The target is the ribonuclease P protein component from an unclassified Candidatus Gracilibacteria organism.

Target sequence: MIAKKYRLSEREIKRVFREKKPFFSSMMVANVRKNNFSHARVGILLSGKNTPGSVNRNAFRRLFYKSAWKILESEYDVVVVLKKGTKLSHKNPQDLENFQQNLDFIFQKILSQ

Starting minibinder sequence: SARERYLERLIVVAENVLDTLENGFQFPDPESEDGLTEEEQIQSLIAFFKRYRADAQRELAAA

The predicted pose of the binder on its target:
């Protein structure tokens, strides 16, 4: 599990959405705001419609935080949401791979801005 | 226009966030500076995103 200082609270999520820049991939949107810290803060919002079942959601949340190491040294607050209609199952290897590829793409876009 | 397309995307994002919050969302490690319960934090976000969506809809309608 990612260290607490890299996670976003309810208040911080609101701050991101007040003045954010969106980055899109095929299945997700990253909502990004530059912060004044020496590190990123990250979070992903997973719904029961996109990721049915709590075990399933926890699996993708863990994969998200594991993948987030690429952006942790940046000065960005990042909230990721899935696009409507996206369906993910941790029992489907293609879903895991597609999710990882979408994250890698979107984090690279954020870093290269 | 580019502004109108942007507002449409913001509305879609807000709708996705609201759907998430209203369908079993849980913070991985709930924390509150103000002593709020997890449920109170979730309701606060719901209220915020309803206003966010309404503001975007209003601007789009006025464009």
């Amino acid at each position: 599990m990612i260290a607490k200082k890299y996670r976003l609270s309810e208040r911080e999520i609101k701050r991101v959405f007040r003045e954010k820049k969106p980055f899109f991939s095929s299945m997700m949107v990253a909502n990004v705001r530059k912060n004044n810290f020496s590190h990123a803060r990250v979070g992903i919002l997973l719904s029961g419609k996109n990721t049915p079942g709590s075990v399933n959601r926890n699996a993708f949340r863990r994969l998200f935080y594991k993948s987030a190491w690429k952006i942790l040294e940046s000065e960005y607050d990042v909230v990721v949401v899935l696009k409507k209609g996206t369906k993910l199952s941790h029992k489907n290897p293609q879903d895991l791979e597609n999710f990882q590829q979408n994250l890698d793409f979107i984090f690279q876009k954020i870093l290269s801005q | 226009s580019a502004r109108e397309r942007y507002l449409e995307r913001l509305i879609v994002v807000a709708e996705n966030v609201l759907d998430t919050l209203e369908n079993g969302f849980q913070f991985p490690d709930p924390e509150s500076e103000d002593g709020l319960t997890e449920e109170e934090q979730i309701q606060s976000l719901i209220a915020f995103f309803k206003r966010y969506r309404a503001d975007a809809q209003r601007e789009l309608a006025a464009a």

Every structure and outcome here is a computational prediction, and none has been confirmed by experiment.

Round 1. How does the starting binder fare with Asp19Thr in its first helix and Glu33Leu in its loop?

Result: The pair ranks worse. Thr19 still touches the target's Lys49 but cannot form aspartate's salt bridge, while Leu33 gives up a salt bridge to the target's Arg11 and finds no steady partner. Either loss could be responsible. The starting design remains the running best.

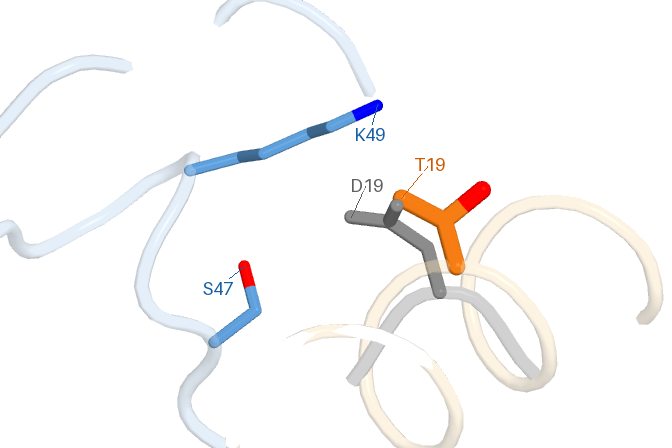
Asp19Thr beside the target's Ser47 and Lys49, with the old side chain in gray, the new one in orange and target residues in blue. These views use one predicted model apiece and draw its polar contacts as dashes; some don't hold up in repeat predictions, and the text doesn't count them.

Round 2. What comes of Tyr52Trp, in the binder's second helix?

Result: It ranks far better and becomes the running best. Tyrosine rested on the target's Phe17, and the larger tryptophan also reaches Lys20. The binder's Tyr6 now hydrogen-bonds to the Lys20 backbone and its Leu10 meets Lys20 and Pro22, although salt bridges to the target's Lys4 and Arg7 disappear. The gain may owe as much to this resettling as to the ring itself.

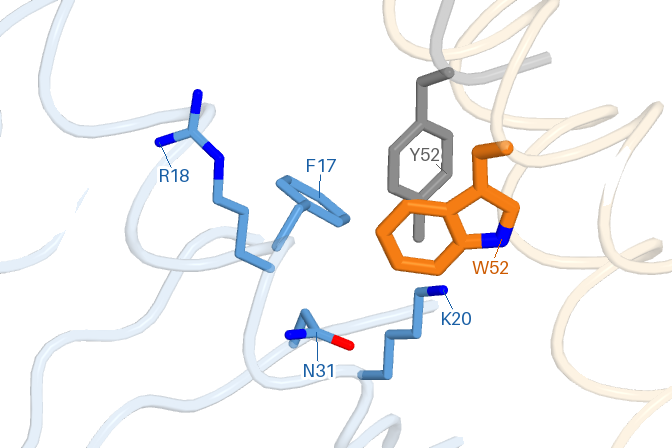
Tyr52Trp with the target's Phe17, Arg18, Lys20 and Asn31.

Round 3. What is the effect of Arg9Trp, in the first helix?

Result: The mutation is computed to be strongly unfavorable and is dropped. Arg9 lies against Phe24 on a target strand. With tryptophan, no reliable binding pose emerges, so the contacts cannot show why.

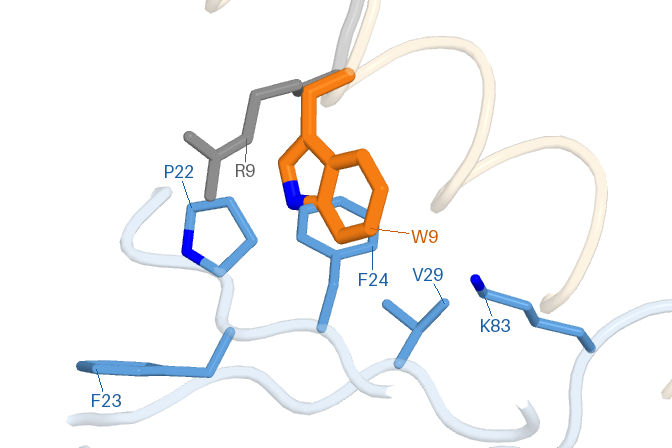
Arg9Trp, laid onto the earlier design's pose, near the target's Pro22, Phe24 and Val29.

Round 4. How does Pro28Glu, in the binder's loop, compare with the running best?

Result: It ranks better and is carried forward. Proline only leaned on the target's Arg61. Glutamate forms a salt bridge with that arginine and hydrogen-bonds to Tyr65, so an acid appears well matched to this basic, polar patch. The binder's Glu31 also regains its salt bridge to the target's Lys4.

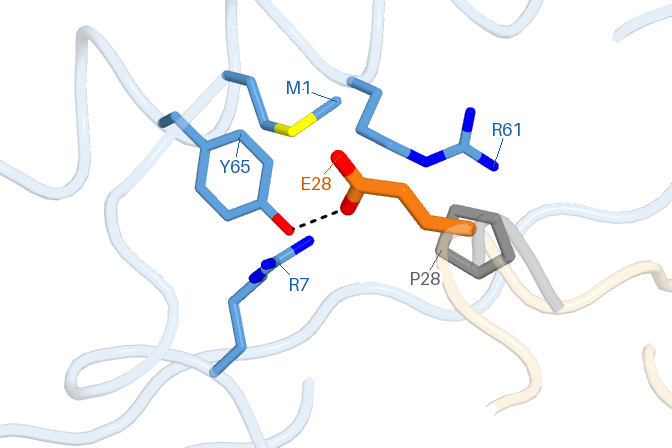
Pro28Glu with the target's Met1, Arg7, Arg61 and Tyr65.

Round 5. What happens when Arg9Phe is combined with Phe48Trp in the second helix?

Result: This variant ranks far worse and is set aside. In the running best, Arg9 touches the target's Phe24, and Phe48 sits against the target's Lys14, Phe17 and Arg18. The variant's placement is too uncertain to interpret, and neither mutation can be singled out.

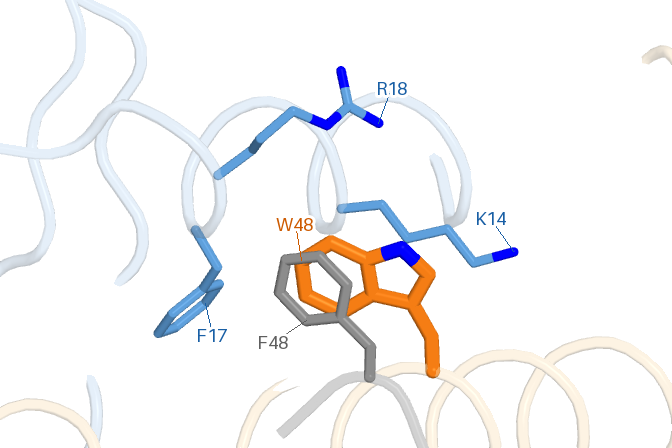
Phe48Trp with the target's Lys14, Phe17 and Arg18.

Round 6. How do Phe25Pro in the loop and Phe49Leu in the second helix fare together?

Result: They are computed to be highly unfavorable, so neither is kept. The binder's Phe25 covered the target's Leu45, and its Phe49 met the target's Phe17. Removing both rings plausibly costs hydrophobic packing, but no dependable pose is available to check this.

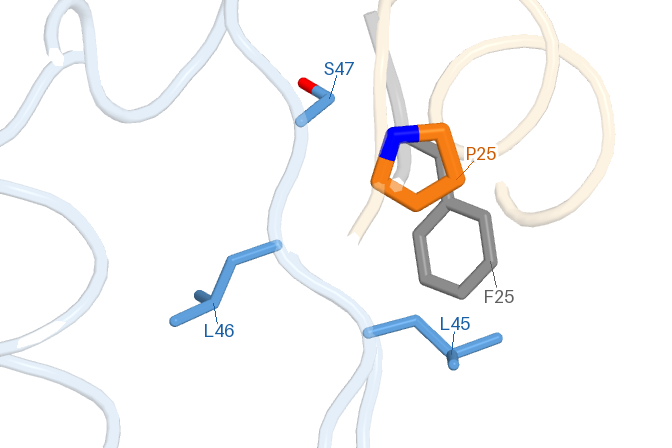
Phe25Pro near the target's Leu45, Leu46 and Ser47.

Round 7. What follows from Val13Lys in the first helix, together with Phe48Leu?

Result: The design ranks much worse, leaving the running best unchanged. Val13 nestled among the target's Phe17, Pro22, Phe24 and Val29. Lysine loses contact with the phenylalanines and hydrogen-bonds to Asn31 and the Glu19 backbone instead. Leu48, meanwhile, only grazes the target's Arg18. A charge in a hydrophobic patch and a missing ring could both contribute.

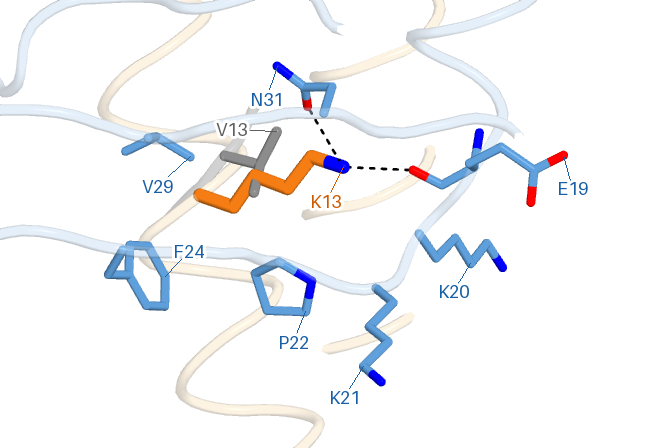
Val13Lys with the target's Glu19, Pro22, Phe24, Val29 and Asn31.

Round 8. What does Phe48Leu do alone?

Result: It ranks worse and is not retained. Phenylalanine spanned the target's Lys14, Phe17 and Arg18, whereas leucine just brushes Lys14 and seems too small for that surface. The drop is milder than in round 7, suggesting that Val13Lys added a penalty there.

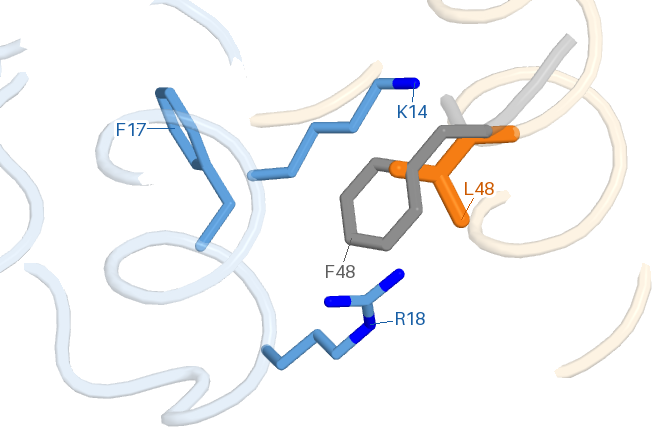
Phe48Leu with the target's Lys14, Phe17 and Arg18.

Round 9. How does the first helix respond to Leu10Val?

Result: The mutation is computed to be unfavorable, and leucine stays. Leu10 touches the target's Lys20 and Pro22, but valine keeps only Lys20. The shorter side chain probably cannot bridge them.

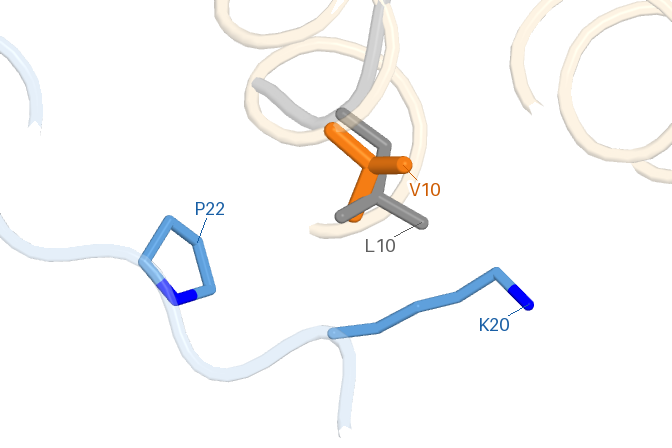
Leu10Val beside the target's Lys20 and Pro22.

Round 10. Where do Phe27His in the loop and Ser44Asp in the second helix leave the design?

Result: It ranks worse, and both are discarded. His27 adds a hydrogen bond to the target's Glu10, which phenylalanine merely touched. Asp44 trades serine's hydrogen bonds to the target's Glu10 and Lys14 for a salt bridge with Lys14, and the binder's Phe48 slips off the target's Phe17. An acid near Glu10 may be awkward, though the two mutations are not separated.

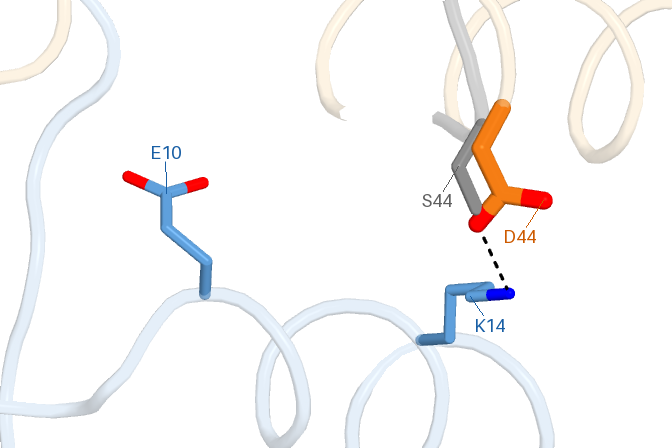
Ser44Asp with the target's Glu10 and Lys14.

Round 11. What about Gln26Arg, in the loop?

Result: The ranking is essentially unchanged, so the running best stands. Glutamine only skims the target's Leu46, Arg57 and Arg61, and arginine likewise skims Leu46 and Arg61. This side chain appears too peripheral to matter much.

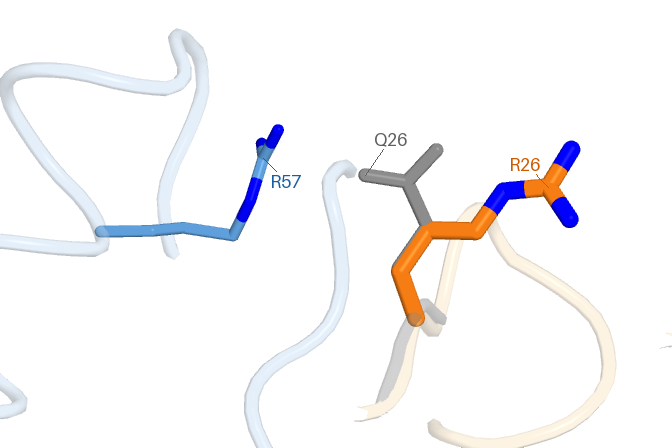
Gln26Arg near the target's Arg57.

Round 12. How does Glu33Pro fare alongside Trp52Tyr, which restores the original residue?

Result: The pair ranks better and becomes the running best. Pro33 gives up the salt bridge to the target's Arg11 and rests against Ser9, perhaps also stiffening the loop. Tyr52 holds the same target partners as tryptophan, Phe17 and Lys20. Neither mutation can take sole credit, but this design evidently does not need tryptophan or that salt bridge.

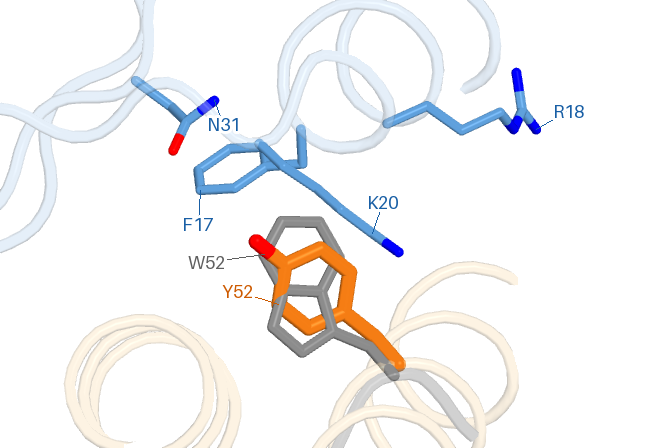
Trp52Tyr with the target's Phe17, Arg18, Lys20 and Asn31.

Round 13. What do the loop mutations Asn23Leu and Pro33Gln produce?

Result: The variant ranks far worse and goes no further. Asn23 made backbone hydrogen bonds with the target's Gly48 and Lys49, while leucine only leans on Lys49. Gln33 adds a hydrogen bond to the target's Ser9, yet the binder's Tyr6 and Leu10 lose their hold around the target's Lys20. Either mutation might alter the loop shape that allows backbone pairing.

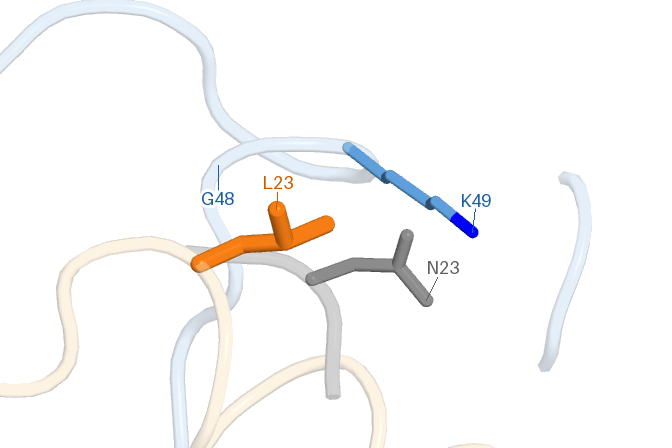
Asn23Leu beside the target's Gly48 and Lys49.

Round 14. What is the outcome of Asn16Thr, in the first helix?

Result: It is computed to be roughly neutral and is not adopted. Asparagine touches the target's Lys83 and hydrogen-bonds to the Lys84 backbone, whereas threonine settles against Val29 and Val81. The nonpolar packing seems to offset the lost polar contact.

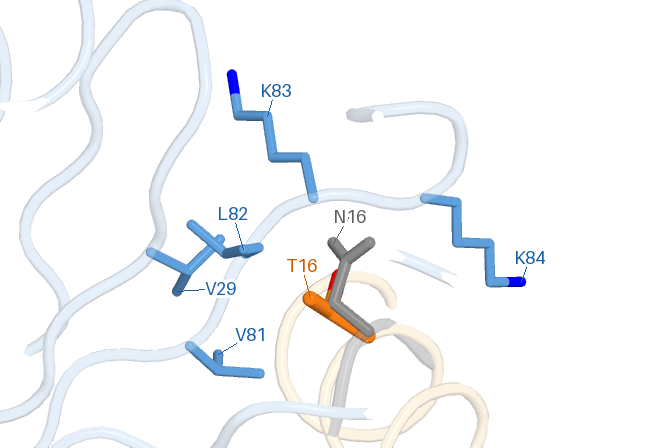
Asn16Thr with the target's Val29, Val81, Lys83 and Lys84.

Round 15. How do Asp34Pro in the loop and Phe48Tyr compare with the running best?

Result: Together they rank worse and are left behind. Asp34 formed a salt bridge with the target's Arg11, despite lying near the like-charged Glu10, and proline makes no lasting contact. Tyr48 keeps the target's Lys14 but loses Phe17 and Arg18. Loop salt bridges to the target's Lys4 and Arg7 also vanish, so several losses could explain the decline.

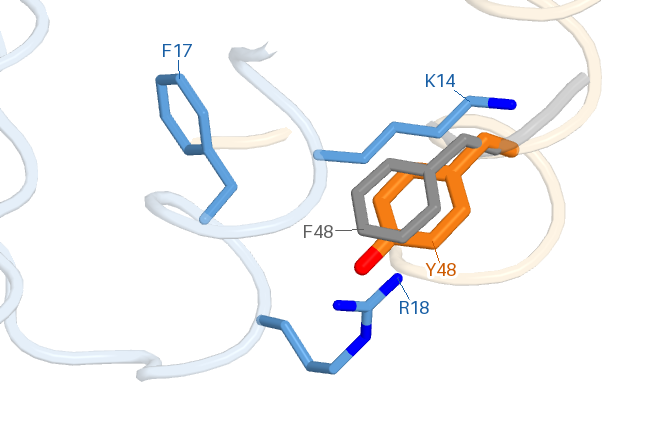
Phe48Tyr with the target's Lys14, Phe17 and Arg18.

Round 16. What does Arg9Leu do?

Result: It is computed to be strongly unfavorable, and arginine stays. Leucine still touches the target's Phe24, but the binder's Leu10 comes away from the target's Lys20 and Pro22, and its Val13 from Pro22. Contact with Phe24 alone is apparently not enough to keep the first helix seated.

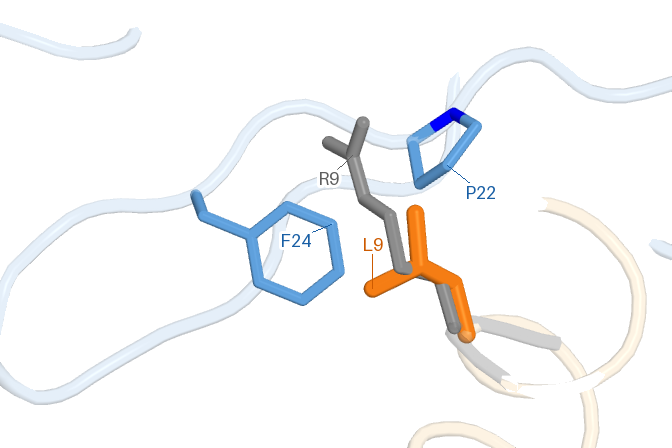
Arg9Leu beside the target's Pro22 and Phe24.

Round 17. And what does Arg9Tyr do?

Result: It ranks far worse and is dropped. Tyrosine extends beyond arginine's target partner, Phe24, to Pro22 and Val29, and hydrogen-bonds to Lys20. However, the binder's Tyr6 loses its bond to the Lys20 backbone, and its Leu10 leaves Lys20 and Pro22. The new contacts seem to come at the neighbors' expense.

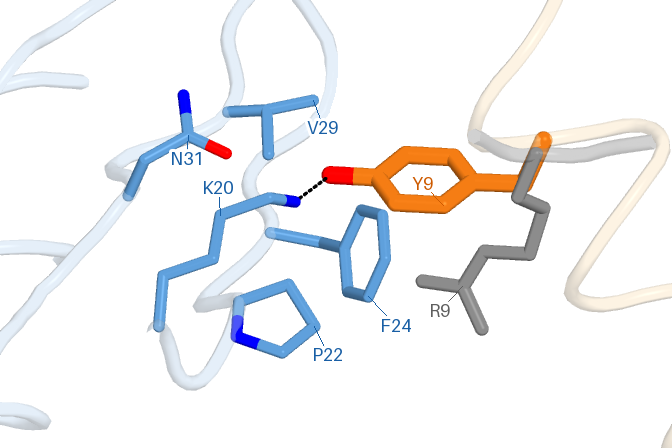
Arg9Tyr, with the old binder laid onto the new pose, near the target's Lys20, Pro22, Phe24 and Val29.

Round 18. What is the effect of Arg51Gln, in the second helix?

Result: It ranks about the same, and the running best is kept. Neither side chain steadily touches the target, which probably explains the indifference.

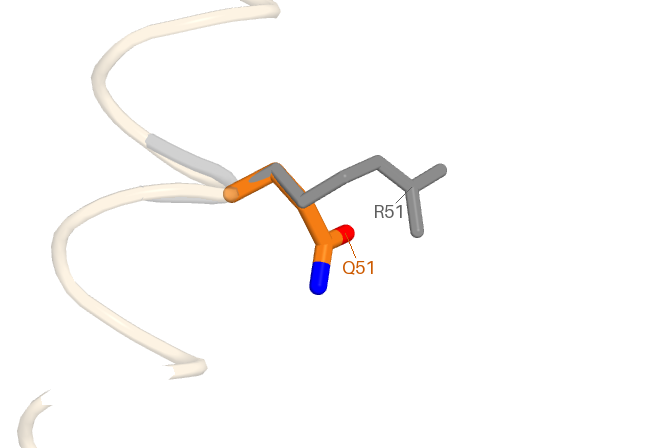
Arg51Gln, with no target residue close enough to be drawn.

The overall best is the round 12 design, which carries Pro28Glu and Glu33Pro, with Tyr52 restored. It ranks far better than the start, and its interface is predicted with confidence.

Final sequence: SARERYLERLIVVAENVLDTLENGFQFEDPESPDGLTEEEQIQSLIAFFKRYRADAQRELAAA

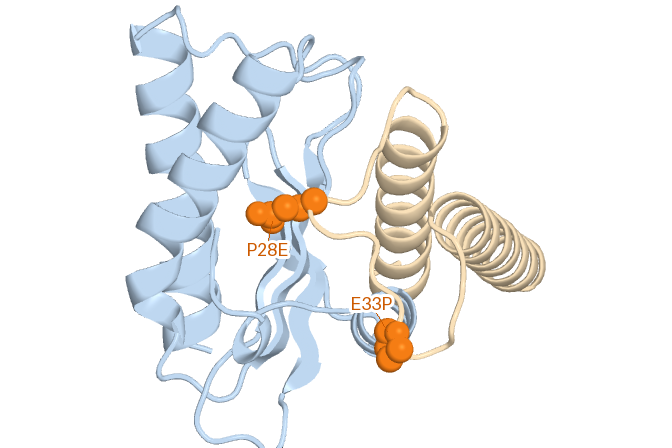
The whole final complex, with the target in pale blue, the binder in pale orange and side chains that differ from the start as orange spheres.

The predictions favor a binder that surrounds the target's Phe17 with nonpolar side chains: Val13, Val17, Phe48, Phe49 and an aromatic residue at position 52. Binder position 48 does best with phenylalanine, and position 10 with a leucine long enough to reach the target's Lys20 and Pro22. Arginine is preferred at binder position 9, where every hydrophobic or aromatic replacement tried ranks far worse, although the contacts do not fully explain why.

Around this core, the predictions favor acids facing the target's basic residues. The clearest case is the binder's Glu28, against Arg61 and Tyr65. The best design also pairs its Asp19, Asp29, Glu31 and Asp34 with the target's Lys49, Arg7, Lys4 and Arg11, respectively. It keeps Asn23 for backbone pairing, Phe25 on the target's Leu45, a neutral Ser44 between the target's Glu10 and Lys14, and proline at position 33, though the evidence for these comes from paired mutations. Binder positions 16, 26 and 51 tolerate the substitutions tried.

The computed rankings argue against shrinking the side chains at binder positions 10 and 48, probably against a charge at position 13, and against new contacts that pull the first helix away from the target's Lys20 and Pro22.